The surface that the binder covered on UreE, a urease accessory protein from Bacillaceae, was a stretch of strand and loop rich in arginine and lysine, with an isoleucine among them. The binder was a 64-residue minibinder. Every structure and binding outcome described here came from computational prediction, and none was measured.

Target sequence: MIVEQIVTNIEQMDKEEVAKRHKEKVYLESAHLVKRIQRVTTDHGTEIGIRLKEPRDLVAGDVLYMDDKNMIVIDVISDDLLIICPRSLNEMGTIAHQLGNRHLPAQFEGDEMLVQYDYLVEELLQNLQIPYKREDRKVKQAFRHIGHSHD

Starting binder: MIMVYRLVGEDKNGNRWTIEAYFSEEELEEYNDDYVDNIPDDSPVIDLWPEMIPLEDFLKELAQ

At the start, the binder's Val36, Ile39 and Leu48 gathered around the target's Ile37, and its third strand paired through Ile46 with the backbone of the target's Arg39. Acidic binder residues formed salt bridges around this patch. Each mutant was made from the best design so far, called the reference, and compared with it.

The first mutant combined G14D and D33N, and predicted binding improved. In the binder's second strand, Gly14 had only grazed the target's Arg39, whereas Asp14 formed a salt bridge with it. Helix position 33 made no lasting contact in either form. The new charge pair plausibly helped, although neither swap was tested alone. Both were carried forward.

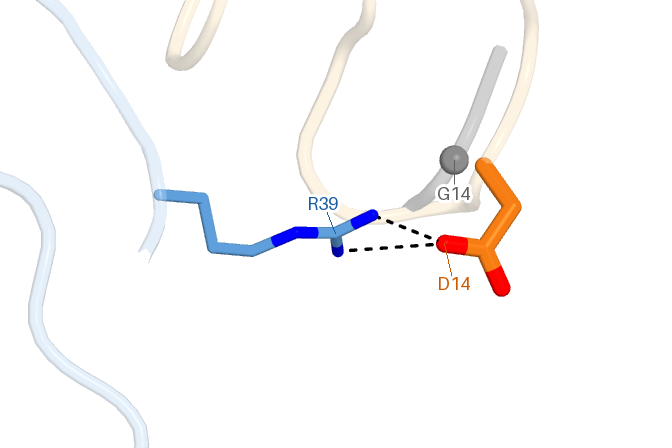
G14D is shown beside the target's Arg39, with the old side chain gray, the new one orange and the target's residues blue. Dashes in these pictures mark polar contacts in a single prediction; a bond that most other predictions lack is treated as absent in the text.

After D11S, V45R and I46A, predicted affinity was far lower, and the reference stood. The mutant could not be placed reliably. The binder's Asp11 had been marginal, but Val45 had made a backbone hydrogen bond to the target's Arg51, and Ile46 had rested on its Arg39. Arginine may have been repelled by this basic surface, while alanine offered less packing.

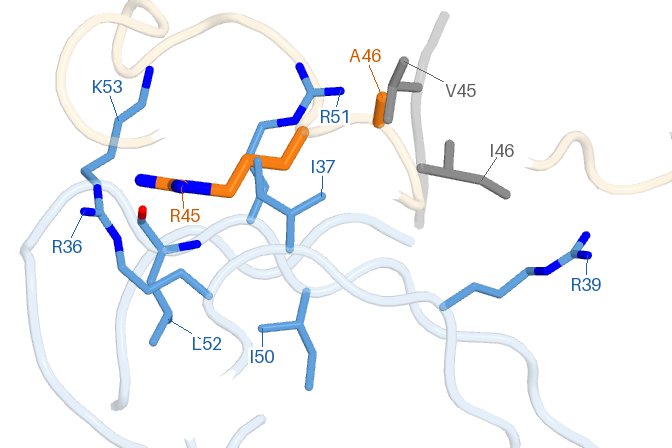
I46A and V45R are laid onto the earlier pose, near the target's Ile37, Arg39 and Arg51.

Introducing D14Y, V36D and P40Q sharply lowered predicted affinity and left no dependable pose, so none was kept. Tyrosine could not reproduce the salt bridge to the target's Arg39, and aspartate put a charge where the binder's Val36 had covered the target's Arg36 and Ile37. Losing Pro40, whose backbone had bonded to the target's Arg51, may also have loosened the binder's loop.

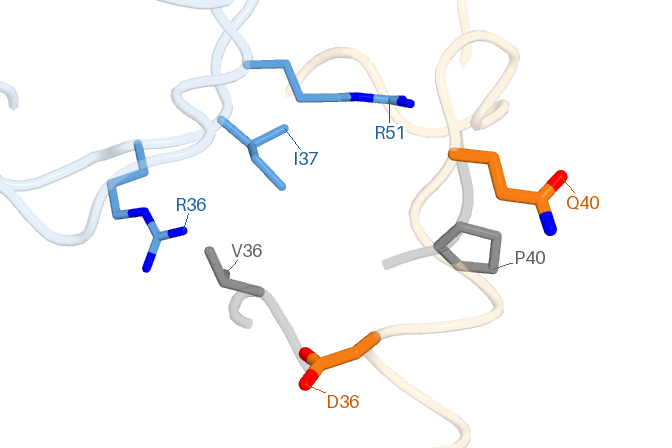
V36D and P40Q are overlaid on the earlier pose with the target's Arg36, Ile37 and Arg51.

With N32T, I46V and D47Q, modelled binding improved, and this mutant became the reference. The binder's Thr32 brushed the target's Arg36, while Val46 still lay against the target's Arg39 but without the backbone pairing. Gln47 hydrogen-bonded to the target's Lys35 in place of a salt bridge and stayed against its Gln38.

The pose also shifted. The binder's Met3 reached the target's His103, and Asn33 engaged the target's Arg36 and Pro55. Meanwhile the binder's Glu10 and Asp14 lost their bridges to Arg39, and its Val36 left the target's Ile37. The gain may have reflected this new seating as a whole.

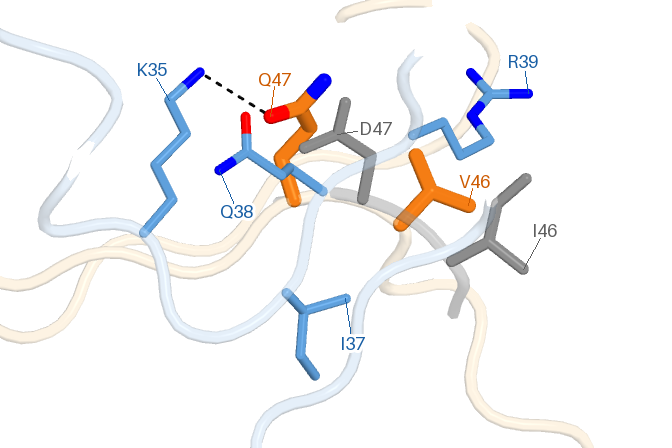
D47Q and I46V are shown with the target's Lys35, Ile37, Gln38 and Arg39.

After K12L and E29D, computed affinity was about the same, and the reference was retained. Binder loop position 12 only skimmed the target's Arg39 as either lysine or leucine, and helix position 29 had no steady partner, so there was apparently little to gain or lose.

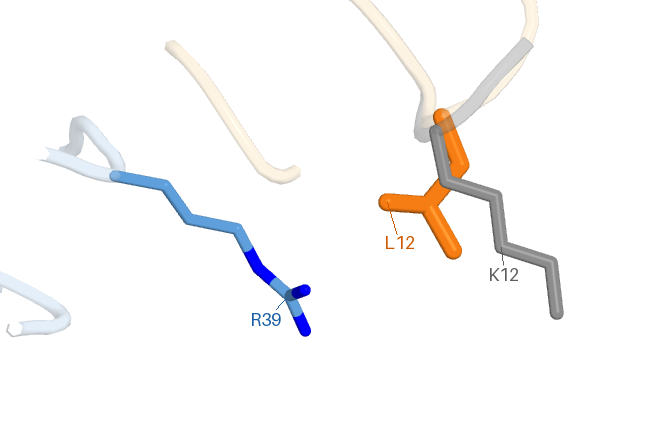
K12L is shown next to the target's Arg39.

Introducing K12E, I39M and L48E greatly reduced expected affinity, and the mutant, lacking a reliable pose, was dropped. The binder's Leu48 had paired with the backbone of the target's Arg36 and Ile37 and leaned on the isoleucine's side chain, probably a poor setting for a carboxylate. Replacing Ile39, which had lain against the target's Arg51, or the peripheral Lys12 could also have contributed.

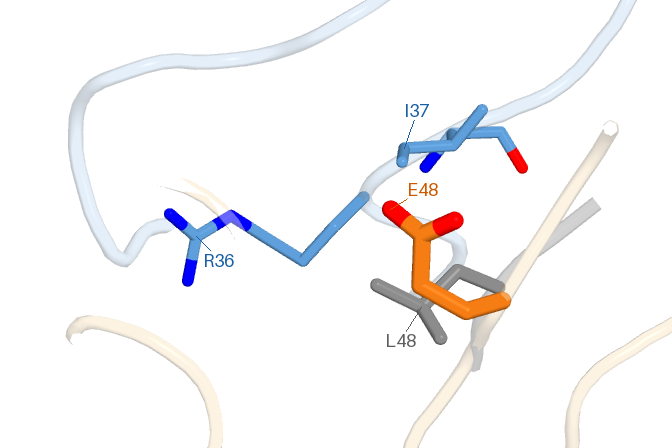
L48E is laid onto the earlier pose beside the target's Arg36 and Ile37.

For L7A, Y22F and Y35F, the predicted consequence was better binding, and all three entered the reference. Binder strand positions 7 and 22 had no steady target contact before or after. In the helix, Phe35 now lightly touched the target's Ile37, and Val36 gained packing against the target's Lys53. Repacking within the binder may have adjusted the helix, but these small contact changes did not clearly explain the gain.

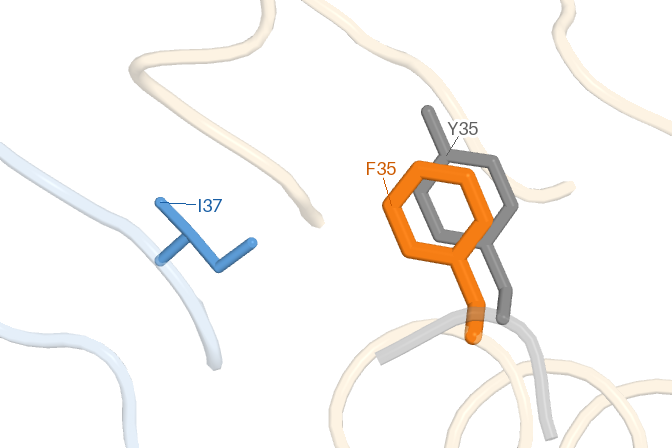
Y35F is shown with the target's Ile37.

After D41P and L48V, modelled affinity was much lower, with no trustworthy pose, and neither swap was kept. Valine remained hydrophobic but may have been too short to meet the target's Ile37 as Leu48 had. The binder's Asp41 had scarcely touched the target's Arg51, though proline there could have distorted the loop.

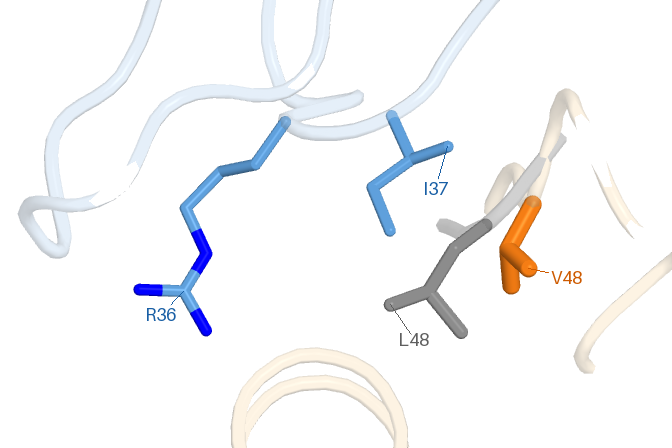
L48V is shown with the target's Arg36 and Ile37.

Introducing V46F, Q47G and W49Q into the third strand lowered predicted affinity severely, and the reference stood. Phe46 still rested on the target's Arg39 and Gln49 on its Lys35, but Gly47 lost the hydrogen bond to that lysine and most contact with the target's Gln38. New contacts from the binder's Glu10 to Lys35 and Phe35 to the target's Ile37 did not compensate. A more flexible strand and the loss of tryptophan's broad face were plausible causes.

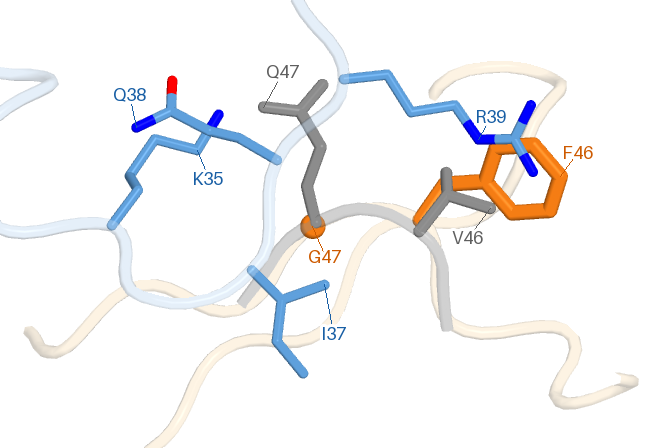
V46F and Q47G are shown with the target's Lys35, Ile37, Gln38 and Arg39.

With I39M, V46P and L48M, computed binding worsened greatly, no pose was convincing, and the swaps were discarded. The binder's Ile39 had made only glancing contacts, but Val46 and Leu48 had sat on the target's Arg39 and Ile37, respectively. Proline, lacking an amide hydrogen, may have disrupted the strand, and flexible methionine may have fitted less snugly than leucine.

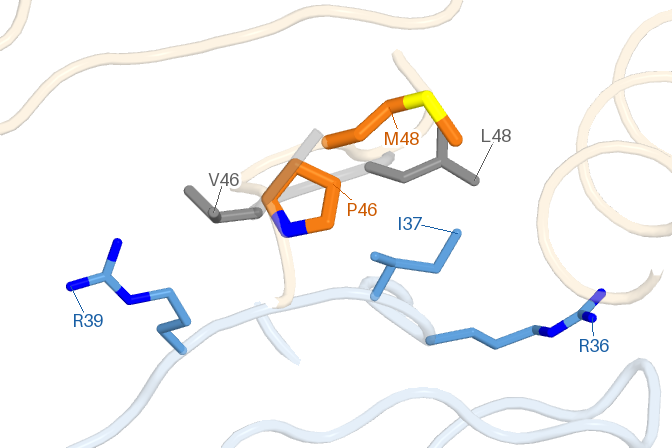
L48M and V46P are overlaid on the earlier pose with the target's Arg36, Ile37 and Arg39.

After V46M and P50K, expected affinity was far lower, leaving the reference in place. Met46 gave up the packing on the target's Arg39. Where Pro50 had rested on the target's Val34, Lys50 bridged to its Asp57 but also approached its Arg36, a likely repulsion. The pose moved, bringing the binder's Trp49 onto Val34 and taking its Met52 off the target's His145.

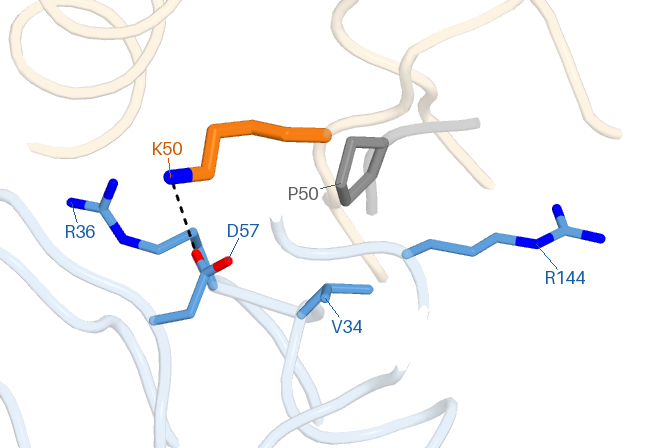
P50K is shown among the target's Val34, Arg36, Asp57 and Arg144.

Introducing T32S and Q47A kept predicted affinity about level, and the reference was unchanged. Ser32 lost a faint contact with the target's Arg36. Ala47 lost the hydrogen bond to the target's Lys35 and most packing on its Gln38, while the binder's Trp49 gained contact with the target's Val34. Glutamine thus appeared dispensable, suggesting that its loss alone had not explained the earlier Q47G mutant.

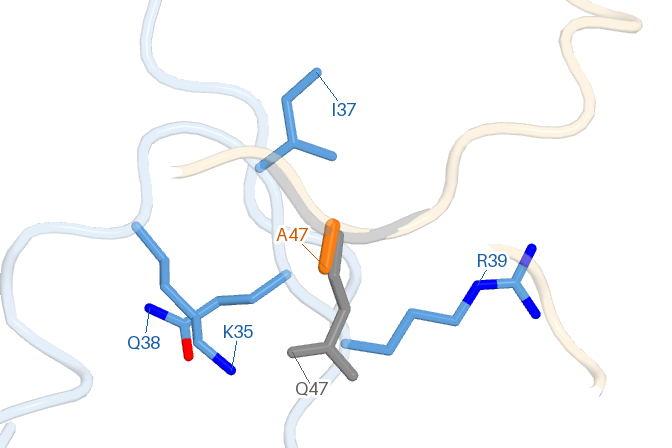
Q47A is shown with the target's Lys35, Ile37, Gln38 and Arg39.

With E26S and V46L, modelled binding roughly held, and neither swap was adopted. Leu46 lay against the target's Arg39 as valine had, and Ser26 in the binder's helix merely grazed the target's Asp151. The arginine's hydrocarbon stem seemed to accept either branched side chain.

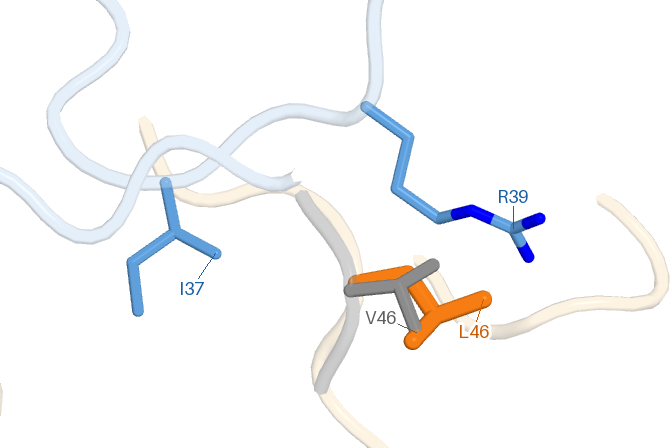
V46L is shown beside the target's Ile37 and Arg39.

After V36Y and L48M, computed affinity was much lower, and the mutant, which had no reliable placement, was set aside. The binder's Val36 had nestled among the target's Arg36, Ile37 and Lys53, where a tyrosine ring was probably too large. Because Leu48, the binder's other main partner for Ile37, also changed, the effects could not be separated.

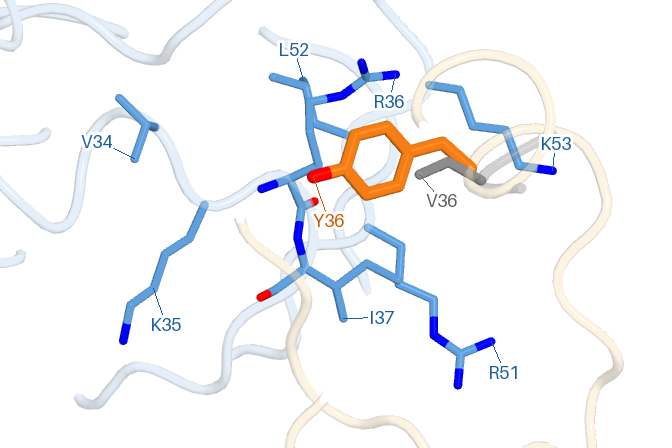
V36Y is laid onto the earlier pose, near the target's Arg36, Ile37 and Lys53.

Introducing Y5R, E29L and V36F cut predicted affinity steeply and left the pose uncertain, so the reference remained. The binder's Tyr5 had only brushed the target's His148, and Glu29 had no steady contact. Crowding by Phe36 near the target's Ile37 was a reasonable explanation, although the other swaps also made the binder less negative against a basic surface.

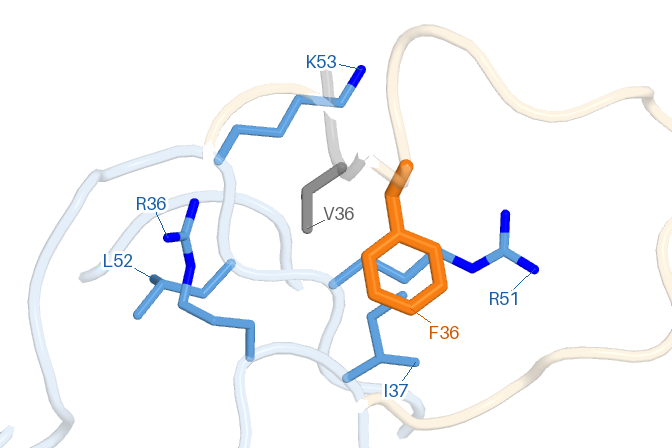
V36F is overlaid on the earlier pose with the target's Arg36, Ile37, Arg51 and Lys53.

For T32S, N33D and V46H, the prediction was weaker binding, and the swaps were not kept. Ser32 lost its slight touch on the target's Arg36, Asp33 turned a hydrogen bond with that arginine into a salt bridge, and His46 added a hydrogen bond to its packing on the target's Arg39. These seemingly favorable contacts did not explain the decline.

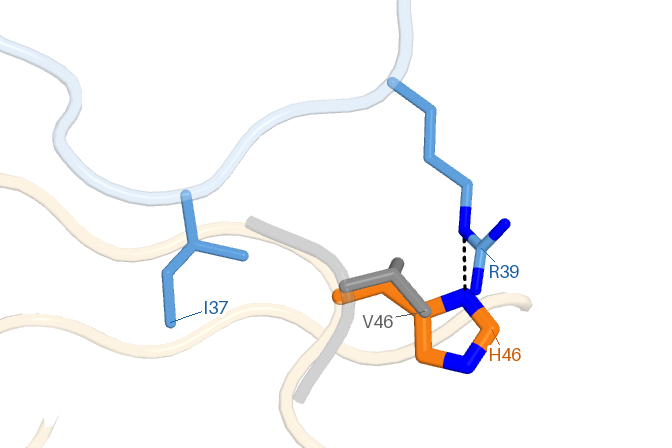
V46H is shown with the target's Ile37 and Arg39.

After V36Y and P50R, expected affinity was far lower, with no credible pose, and the reference stood. Tyrosine again probably crowded the site that the binder's Val36 had filled. Arginine replaced the proline that had met the target's Val34, possibly adding repulsion from nearby basic residues.

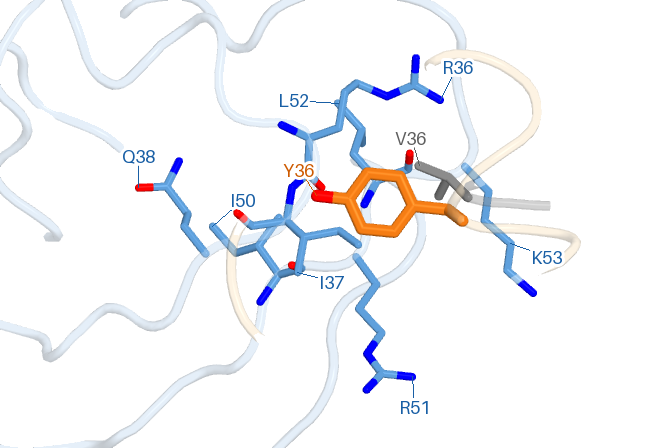
V36Y is laid onto the earlier pose among the target's Arg36, Ile37, Gln38 and Lys53.

The best design overall carried L7A, G14D, Y22F, N32T, D33N, Y35F, I46V and D47Q. It was predicted to bind far better than the start, with a confidently modelled interface.

Final binder: MIMVYRAVGEDKNDNRWTIEAFFSEEELEEYTNDFVDNIPDDSPVVQLWPEMIPLEDFLKELAQ

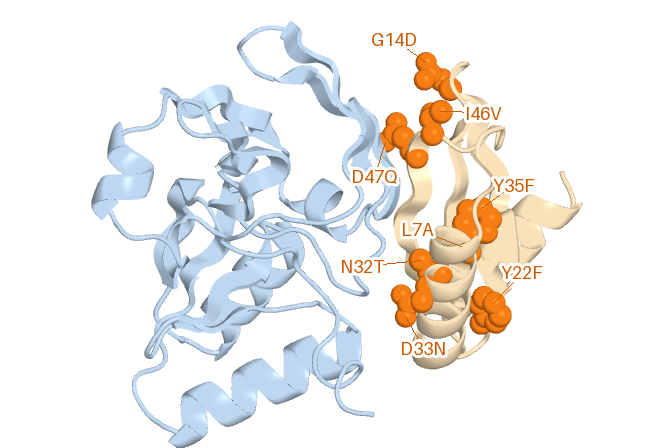
The final complex is shown with the target pale blue, the binder pale orange and the side chains that differ from the start as orange spheres.

The predictions favored a binder strand paired with the backbone of the target's Arg36 and Ile37, with binder Leu48 and a compact Val36 covering that isoleucine. Every mutant that altered either residue lost a reliable pose, though always alongside other swaps. Binder position 46 did best with valine or leucine against the target's Arg39, and position 47 accepted glutamine or alanine. The better designs also retained Trp49 and Pro50, facing the target's Lys35 and Val34. At the rim, the binder's Asn33 bonded to the target's Arg36, Glu25 met its Arg144 and His148, and Met3 and Met52 touched its His103 and His145, though their separate value was untested.

The predictions disfavored mutants with rings or charge at binder position 36, substitutes for Leu48, glycine or proline at the strand positions tried, or basic residues at 45 or 50. Even on this basic surface, extra salt bridges were no dependable guide, and well-fitted aliphatic side chains on an intact strand appeared to matter more.